The starting design was a 124-residue nanobody aimed at a DNA-binding helix-turn-helix protein from Amygdalobacter nucleatus. Residues are numbered sequentially along each chain, without an antibody numbering scheme.

Target: MDILQFVDRLNELFRRTQPETELEVERQQAKLPQDKLAKLANISVKTIQQYEQCQKDINQAPVYTLYKLAKVLHCSLEDLIEKVPVVQPGGGK

Starting nanobody: QVQLQESGGGLVQAGDSLRLSCAASGRIHFVYGFGWFRQAPGKEREFVAGISWDGSITHYADFVKGRFTISRDNVKNTVYLQMNSLKPEDTAVYYCAAIRLYFRRGRNWYYIYWGQGTQVTVSS

Co-folded model of the target and the binder:
């Protein structure tokens, strides 16, 4: 029995709530809908949606944009950056 | 970063019980599961038990056969491994693991953060 069977069960259980980006994870932890985060950070909802869906590269966001998001989410700018290289998983699903 | 600190290892006799603890800190809100692995000298690290972050599922390696129980404490961000009826073949370094899930390029991926390990030695 190996870790892959357990990870498969985790993915089945959490795939609907699984974040794609660090921004989405921090927003979900703060329990804020996208529109509420947008309002509090004075950033368009479209921009937040684009960062969360990797349609815009948050690593290229203006520093002030990251600052506002981090302030509202009570996290650091580093917490919002998509890290590279991405940590390689053991099972490519 | 996720930091994991194991404790509770030691030297015990066959048939004894031991409870391992793992304190998780850092960015643990990305962690969707915890596990215990073990590694005996000259052997590969092997899965022992896993628990989802909400406790709703657990998974055990076949060799456990009901002797070990994984559990967690939401308040303390701590994961436990209760080991009963210990055998000399359970002698190993036990590692706590935190499992991060993420979705990229249309696929689900995972990453494991490892603790530094705690020695469990079971004498006959």
């Amino acid at each position: 029995m190996d870790i892959l069977q357990f990870v498969d069960r985790l993915n089945e259980l959490f795939r609907r709530t699984q974040p794609e980006t660090e921004l989405e994870v921090e927003r979900q932890q703060a329990k804020l809908p996208q529109d509420k985060l947008a309002k509090l950070a004075n950033i368009s909802v479209k921009t937040i949606q684009q960062y969360e869906q990797c349609q815009k590269d948050i690593n290229q966001a203006p520093v002030y944009t990251l600052y506002k998001l981090a302030k509202v989410l009570h996290c650091s700018l580093e917490d919002l950056i998509e890290k590279v290289p991405v940590v390689q998983p053991g099972g490519g699903k | 970063q996720v930091q994991l600190q194991e404790s509770g290892g030691g030297l015990v006799q066959a048939g004894d019980s031991l409870r391992l603890s793992c304190a998780a800190s850092g960015r643990i809100h990305f962690v969707y599961g915890f596990g215990w692995f073990r590694q005996a000298p000259g052997k590969e690290r092997e899965f022992v038990a896993g628990i989802s972050w909400d406790g709703s599922i657990t998974h055990y390696a076949d060799f456990v056969k009901g002797r070990f129980t994984i559990s967690r404490d939401n308040v303390k961000n701590t994961v436990y491994l209760q080991m009963n009826s210990l055998k000399p073949e359970d002698t190993a370094v036990y590692y706590c693991a935190a499992i991060r899930l993420y979705f990229r390029r249309g696929r689900n991926w995972y990453y494991i953060y490892w603790g530094q390990g705690t020695q469990v030695t079971v004498s006959s």

The binder lay along the target's first helix. Its framework residues Phe37 and Phe47 covered the target's Ile3, while CDR2 and CDR3 followed the helix past Phe6, Leu10 and Phe14. Farther along, the binder's Arg27, Arg100 and Arg104 formed salt bridges with a cluster of acidic target residues.

All structures and binding effects here, however plausible, were computed and not measured. Each mutant was built on, and compared with, the best design so far, called the template.

W53Y was predicted to bind more tightly than the starting design. In CDR2, tyrosine rested against the target's Phe14 just as tryptophan had, while the binder's Phe30 lost its contact with the target's Val25, and Trp109 and Tyr110 lost theirs with Pro89. The contacts did not explain the gain, but this mutant became the template.

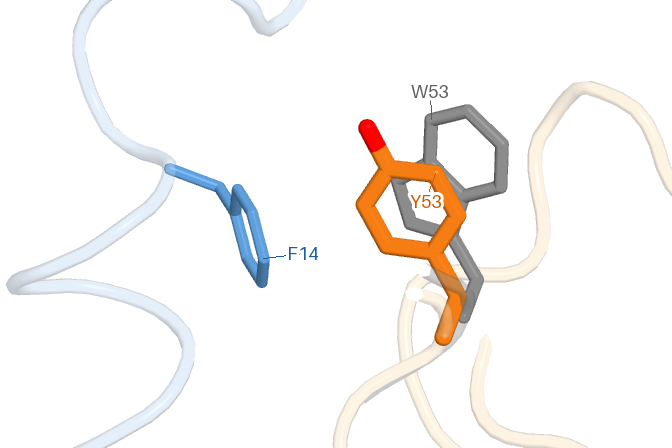
W53Y, with the old side chain in gray, the new one in orange and the target's Phe14 in blue. Dashes in these pictures mark polar contacts in a single prediction; only those that persist from model to model count as bonds in the text.

In the Y110F mutant, the modelled hold on the target was essentially unchanged. This CDR3 ring kept the target's Leu4 and Val7 and gave up Gln88. Those greasy partners apparently had little use for a hydroxyl. The template stayed as it was.

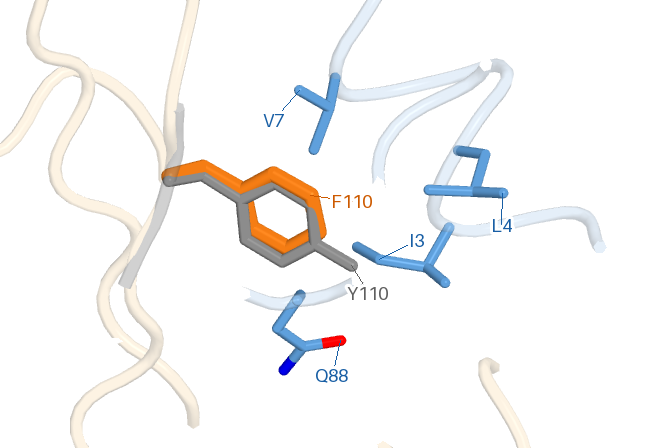
Y110F with the target's Ile3, Leu4, Val7 and Gln88.

With H29Y/R104P/Y111F, predicted affinity held about level, and the template was kept. In CDR1, Tyr29 preserved the histidine's contacts with the target's Glu26 and Gln29 and added Val25. In CDR3, Pro104 gave up the arginine's backbone hydrogen bonds and its salt bridges to the target's Glu22 and Glu82, while Phe111 traded Val86 for Pro85. The binder's Tyr102 picked up the target's Thr21 and Glu82, so gains may have offset losses.

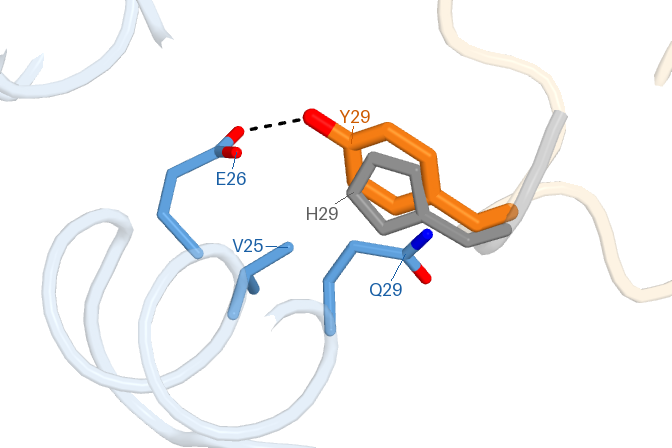
H29Y with the target's Val25, Glu26 and Gln29.

For F30Y/Y110P/Y111F, binding was expected to fall sharply, and no reliable pose emerged. In the template, Phe30 had only grazed the target's Val25, Tyr110 had covered Leu4, Val7 and Gln88, and Tyr111 had touched Val86. Proline at 110 would remove an aromatic ring and constrain the loop, making it a reasonable but unproven suspect.

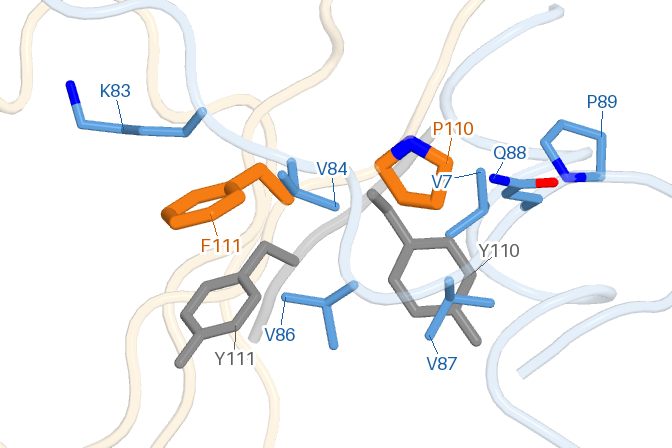
Y110P and Y111F with target residues including Val7, Val86 and Gln88.

The computed affinity of Y32H/G50Y/Y110F sank below the template's, and its pose was uncertain. Y110F alone had been harmless, which pointed toward the other two mutations. The binder's Tyr32 had leaned on the target's Phe14, and Gly50 lay just beside Phe6, where a tyrosine might not fit.

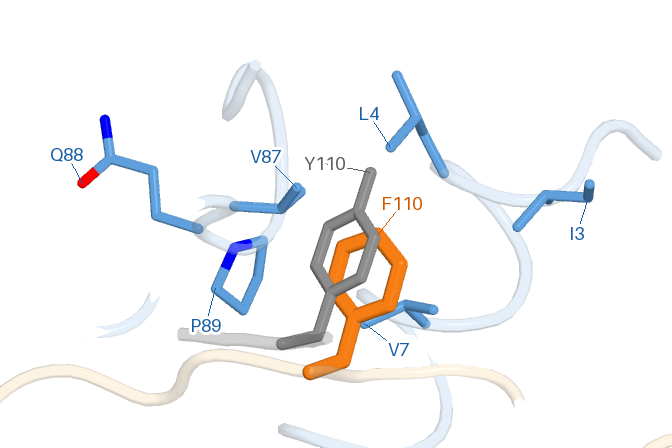
Y110F with target residues including Ile3, Leu4 and Val7.

Y53F was predicted to bind about as strongly as the template, which was retained. Without its hydroxyl, the CDR2 ring no longer made steady contact with the target's Phe14. That contact seemed to contribute little in this pose.

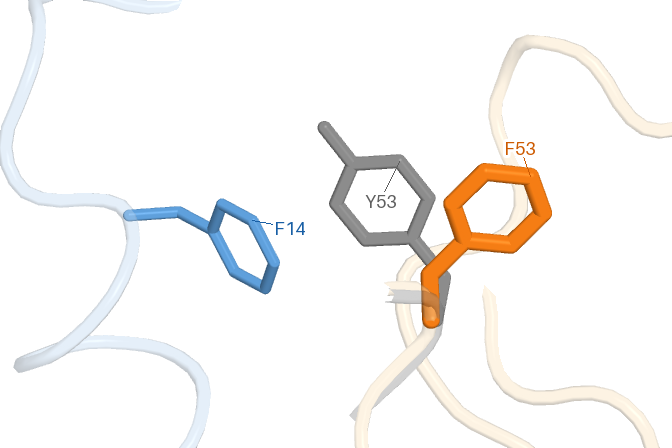
Y53F with the target's Phe14.

Y111D produced tighter predicted binding. The CDR3 tyrosine had rested on Val86 in the target's tail, whereas aspartate found no lasting partner. Nothing in the contacts accounted for the improvement, though an effect on the loop's shape was possible. Asp111 joined Tyr53 in the template.

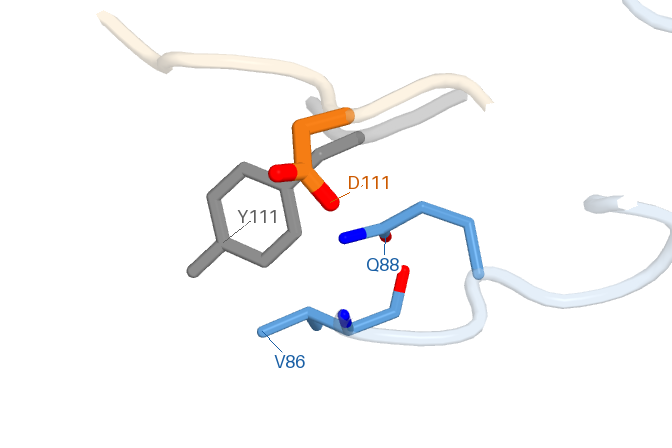
Y111D with the target's Val86 and Gln88.

In V31L/Y110F/I112T, the computed hold on the target was much stronger. Val31 in CDR1 had made no steady contact, but the longer leucine reached the target's Phe14 and Val25. Phe110 kept Leu4 and Val7 and exchanged the tail's Gly90 and Gly91 for Ile3. Thr112 lost the isoleucine's faint touch on Ile3.

The pose shifted too. The binder's His29 gained the target's Val25, and Phe30 gained Phe14 and Pro19. Meanwhile Arg27 lost its salt bridge to Asp79, His29 its hydrogen bond to Glu26, and Tyr32 its contact with Phe14. Better burial of the target's hydrophobic surface plausibly outweighed these losses, though no single mutation could be credited. All three entered the template.

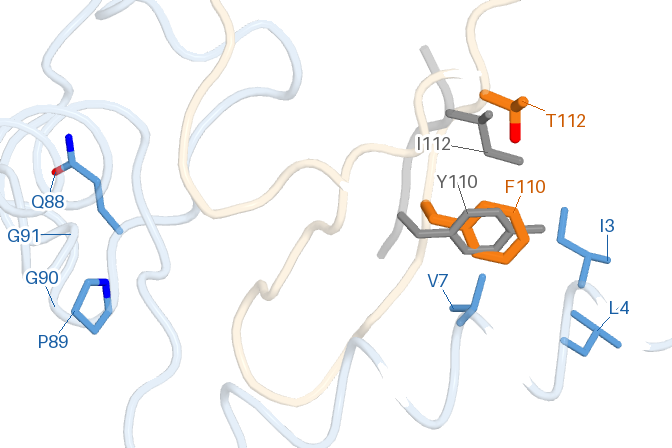
Y110F and I112T with target residues including Ile3, Leu4 and Val7.

With Y53Q/L101Y/R104L, predicted affinity dropped steeply, and the binder had no dependable pose. The mutations disturbed three sites at once. Tyr53 had been hydrogen bonded to the target's Gln29, Leu101 had nestled against Leu10, Asn11 and Phe14, and Arg104 had paired with Glu22 and Glu82. Their shares of the loss could not be separated.

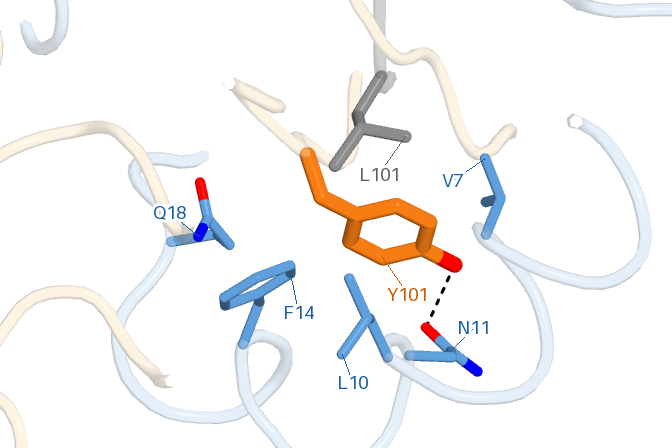
L101Y with target residues including Leu10, Asn11 and Phe14.

For Y102S, binding was expected to weaken. The CDR3 tyrosine had only brushed the target's Glu22, and serine made no steady contact. However, the binder's nearby Arg104 lost its salt bridge to Glu22 and its hydrogen bond to the Glu20 backbone. The ring may have helped hold that arginine in place.

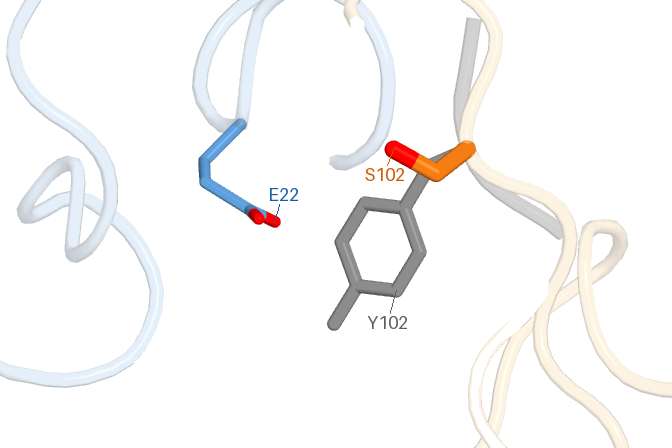
Y102S with the target's Glu22.

The modelled affinity of S52N stayed about level with the template's. The CDR2 serine had sat at the edge of the target's Phe6, Leu10 and Leu13. Asparagine settled against Leu13, but the binder's Ile57 came away from the target's Arg9. It looked like an even trade and was not adopted.

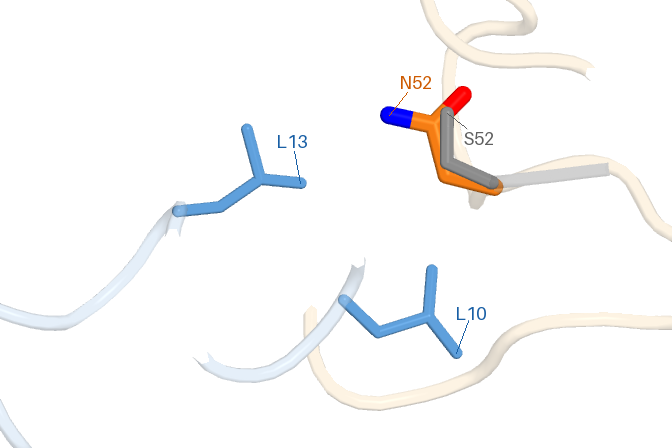
S52N with the target's Leu10 and Leu13.

F103I was predicted to bind less strongly. Isoleucine kept this CDR3 position's contacts with the target's Phe14 and Gln18 and even added Pro19, so the list of partners did not explain the loss. A flat aromatic ring may fit against Phe14 better than a branched side chain does.

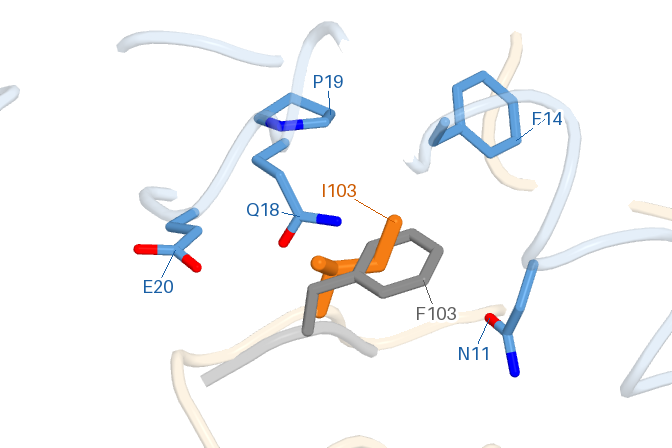
F103I with target residues including Phe14, Gln18 and Pro19.

R104S produced looser predicted binding. The binder's arginine had bridged to the target's Glu22 and Glu82 and hydrogen bonded to the Glu20 backbone. Short, uncharged serine only grazed Glu20, and a new contact between the binder's Phe103 and the target's Pro19 did not make up the difference. Losing the charge pairs was the likely cost. Proline had been tolerated here, but on an earlier template and with other mutations that may have compensated.

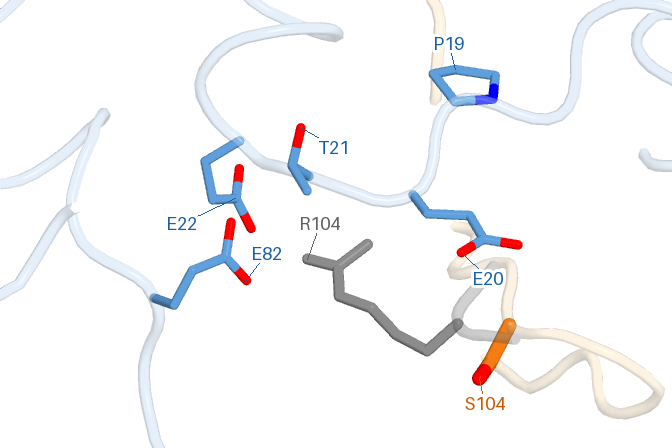
R104S with target residues including Glu20, Glu22 and Glu82.

In G50R/Y53S/S56A, the modelled hold on the target was far weaker. Within CDR2, Arg50 pressed against the target's Phe6, Ser53 lost the tyrosine's hydrogen bond to Gln29, and Ala56 lost a light touch on Leu13. The binder's Phe47 also came off Asp2 and Phe6, and Ile57 came off Arg9. The arginine may have wedged the surfaces apart, although it was never tested alone.

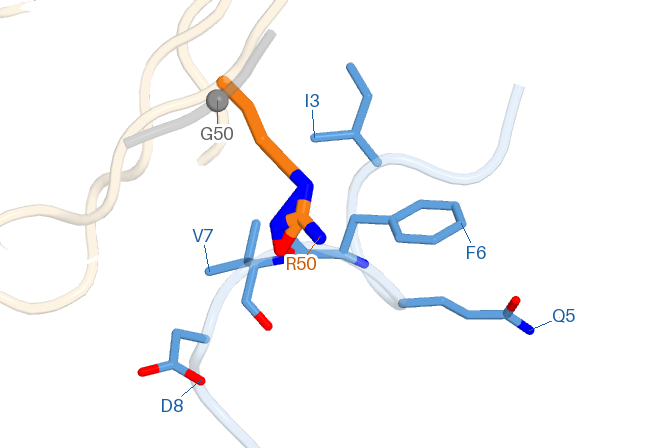
G50R with target residues including Ile3, Phe6 and Val7.

With L101V, predicted affinity fell a long way. Valine still touched the target's Leu10, Asn11 and Phe14, so the same partners concealed a large change. It is shorter than leucine and branches closer to the backbone, and it may have filled this CDR3 site less well.

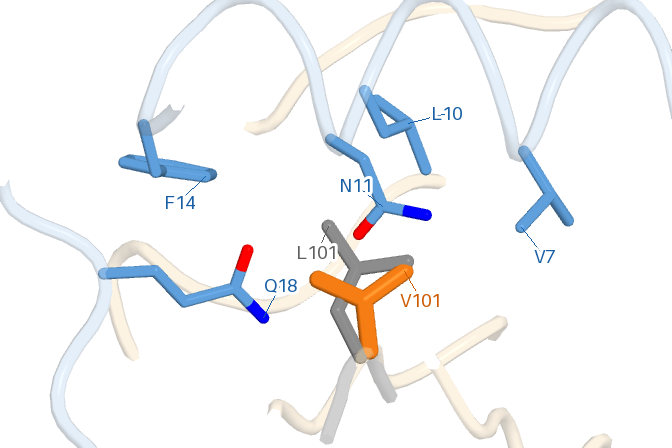
L101V with target residues including Leu10, Asn11 and Phe14.

For F103Y, binding was expected to decline. The binder's ring kept the target's Gln18 but traded Phe14 for Glu20, while its Leu31 gained Gln18. The hydroxyl may have drawn the ring toward polar neighbors. Together with F103I, this suggested that the site preferred a side chain both aromatic and nonpolar.

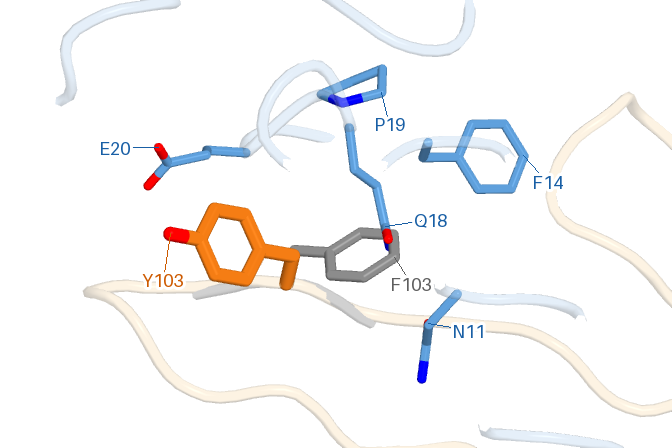
F103Y with target residues including Phe14, Gln18 and Glu20.

The computed affinity of R105D sank far below the template's. The binder's Arg105 had used its backbone to hydrogen bond to the target's Glu20, and aspartate kept no steady contact. The pose shifted, restoring the binder's earlier Arg27 and Tyr32 contacts but pulling His29 off the target's Val25 and Phe30 off Phe14 and Pro19. Repulsion between the new negative charge and this acidic region was a plausible cause.

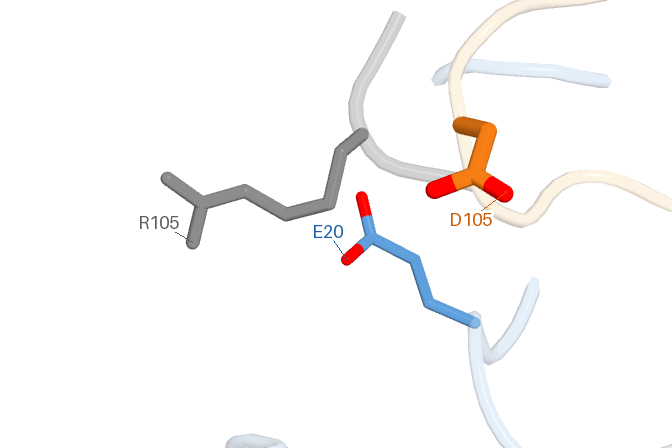
R105D with the target's Glu20.

H59A was expected to bind about as strongly as the template and was not adopted. Alanine in CDR2 lost the histidine's hydrogen bond to the target's Arg9 but still touched Phe6, and both it and the binder's Phe47 gained Met1. The hydrogen bond seemed dispensable or easily offset.

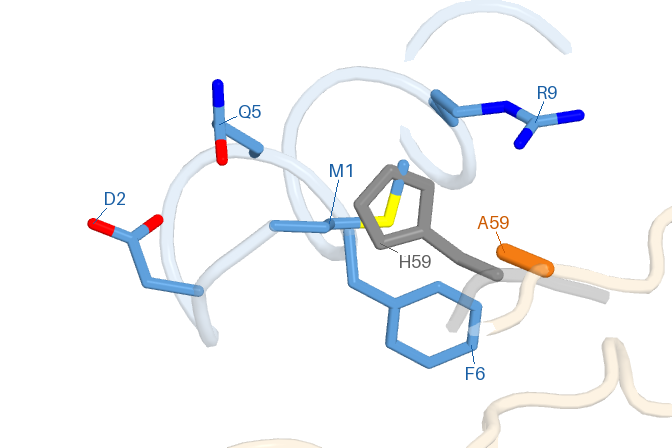
H59A with target residues including Met1, Phe6 and Arg9.

The best design overall was V31L/W53Y/Y110F/Y111D/I112T. It was predicted to bind far better than the start, and its interface was modelled with confidence.

Final nanobody: QVQLQESGGGLVQAGDSLRLSCAASGRIHFLYGFGWFRQAPGKEREFVAGISYDGSITHYADFVKGRFTISRDNVKNTVYLQMNSLKPEDTAVYYCAAIRLYFRRGRNWFDTYWGQGTQVTVSS

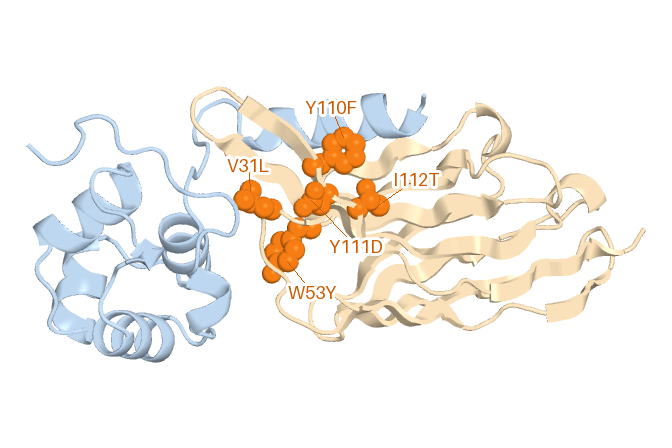
The final complex, with the target in pale blue, the binder in pale orange and the side chains that differ from the start as orange spheres.

The predictions favored a binder that covered the target's hydrophobic stripe with well-fitted side chains. At one end, the binder's Phe37, Phe47 and Phe110 shared the patch formed by Ile3, Leu4, Phe6 and Val7, with tyrosine also acceptable at 110. At the other, its Phe30, Leu31, Leu101 and Phe103 surrounded the target's Phe14. Shape mattered there, with leucine preferred over valine at 101 and phenylalanine over isoleucine or tyrosine at 103.

Beside that stripe, the predictions favored positive charge facing the target's Glu20, Glu22, Glu26 and Glu82. The binder's Arg27, Arg100, Arg104 and Arg105 supplied it, with Tyr102 apparently in support. Binder positions 52 and 59 were more forgiving, tyrosine at 53 was preferred to tryptophan, and aspartate at 111 was favored despite making no steady contact.

The clearest things to avoid were shortening the binder's Leu101 or Tyr102, replacing Arg104 with serine, and putting an acid at 105. Bulky residues at 50 and proline at 110 were also suspect, though they appeared only alongside other mutations.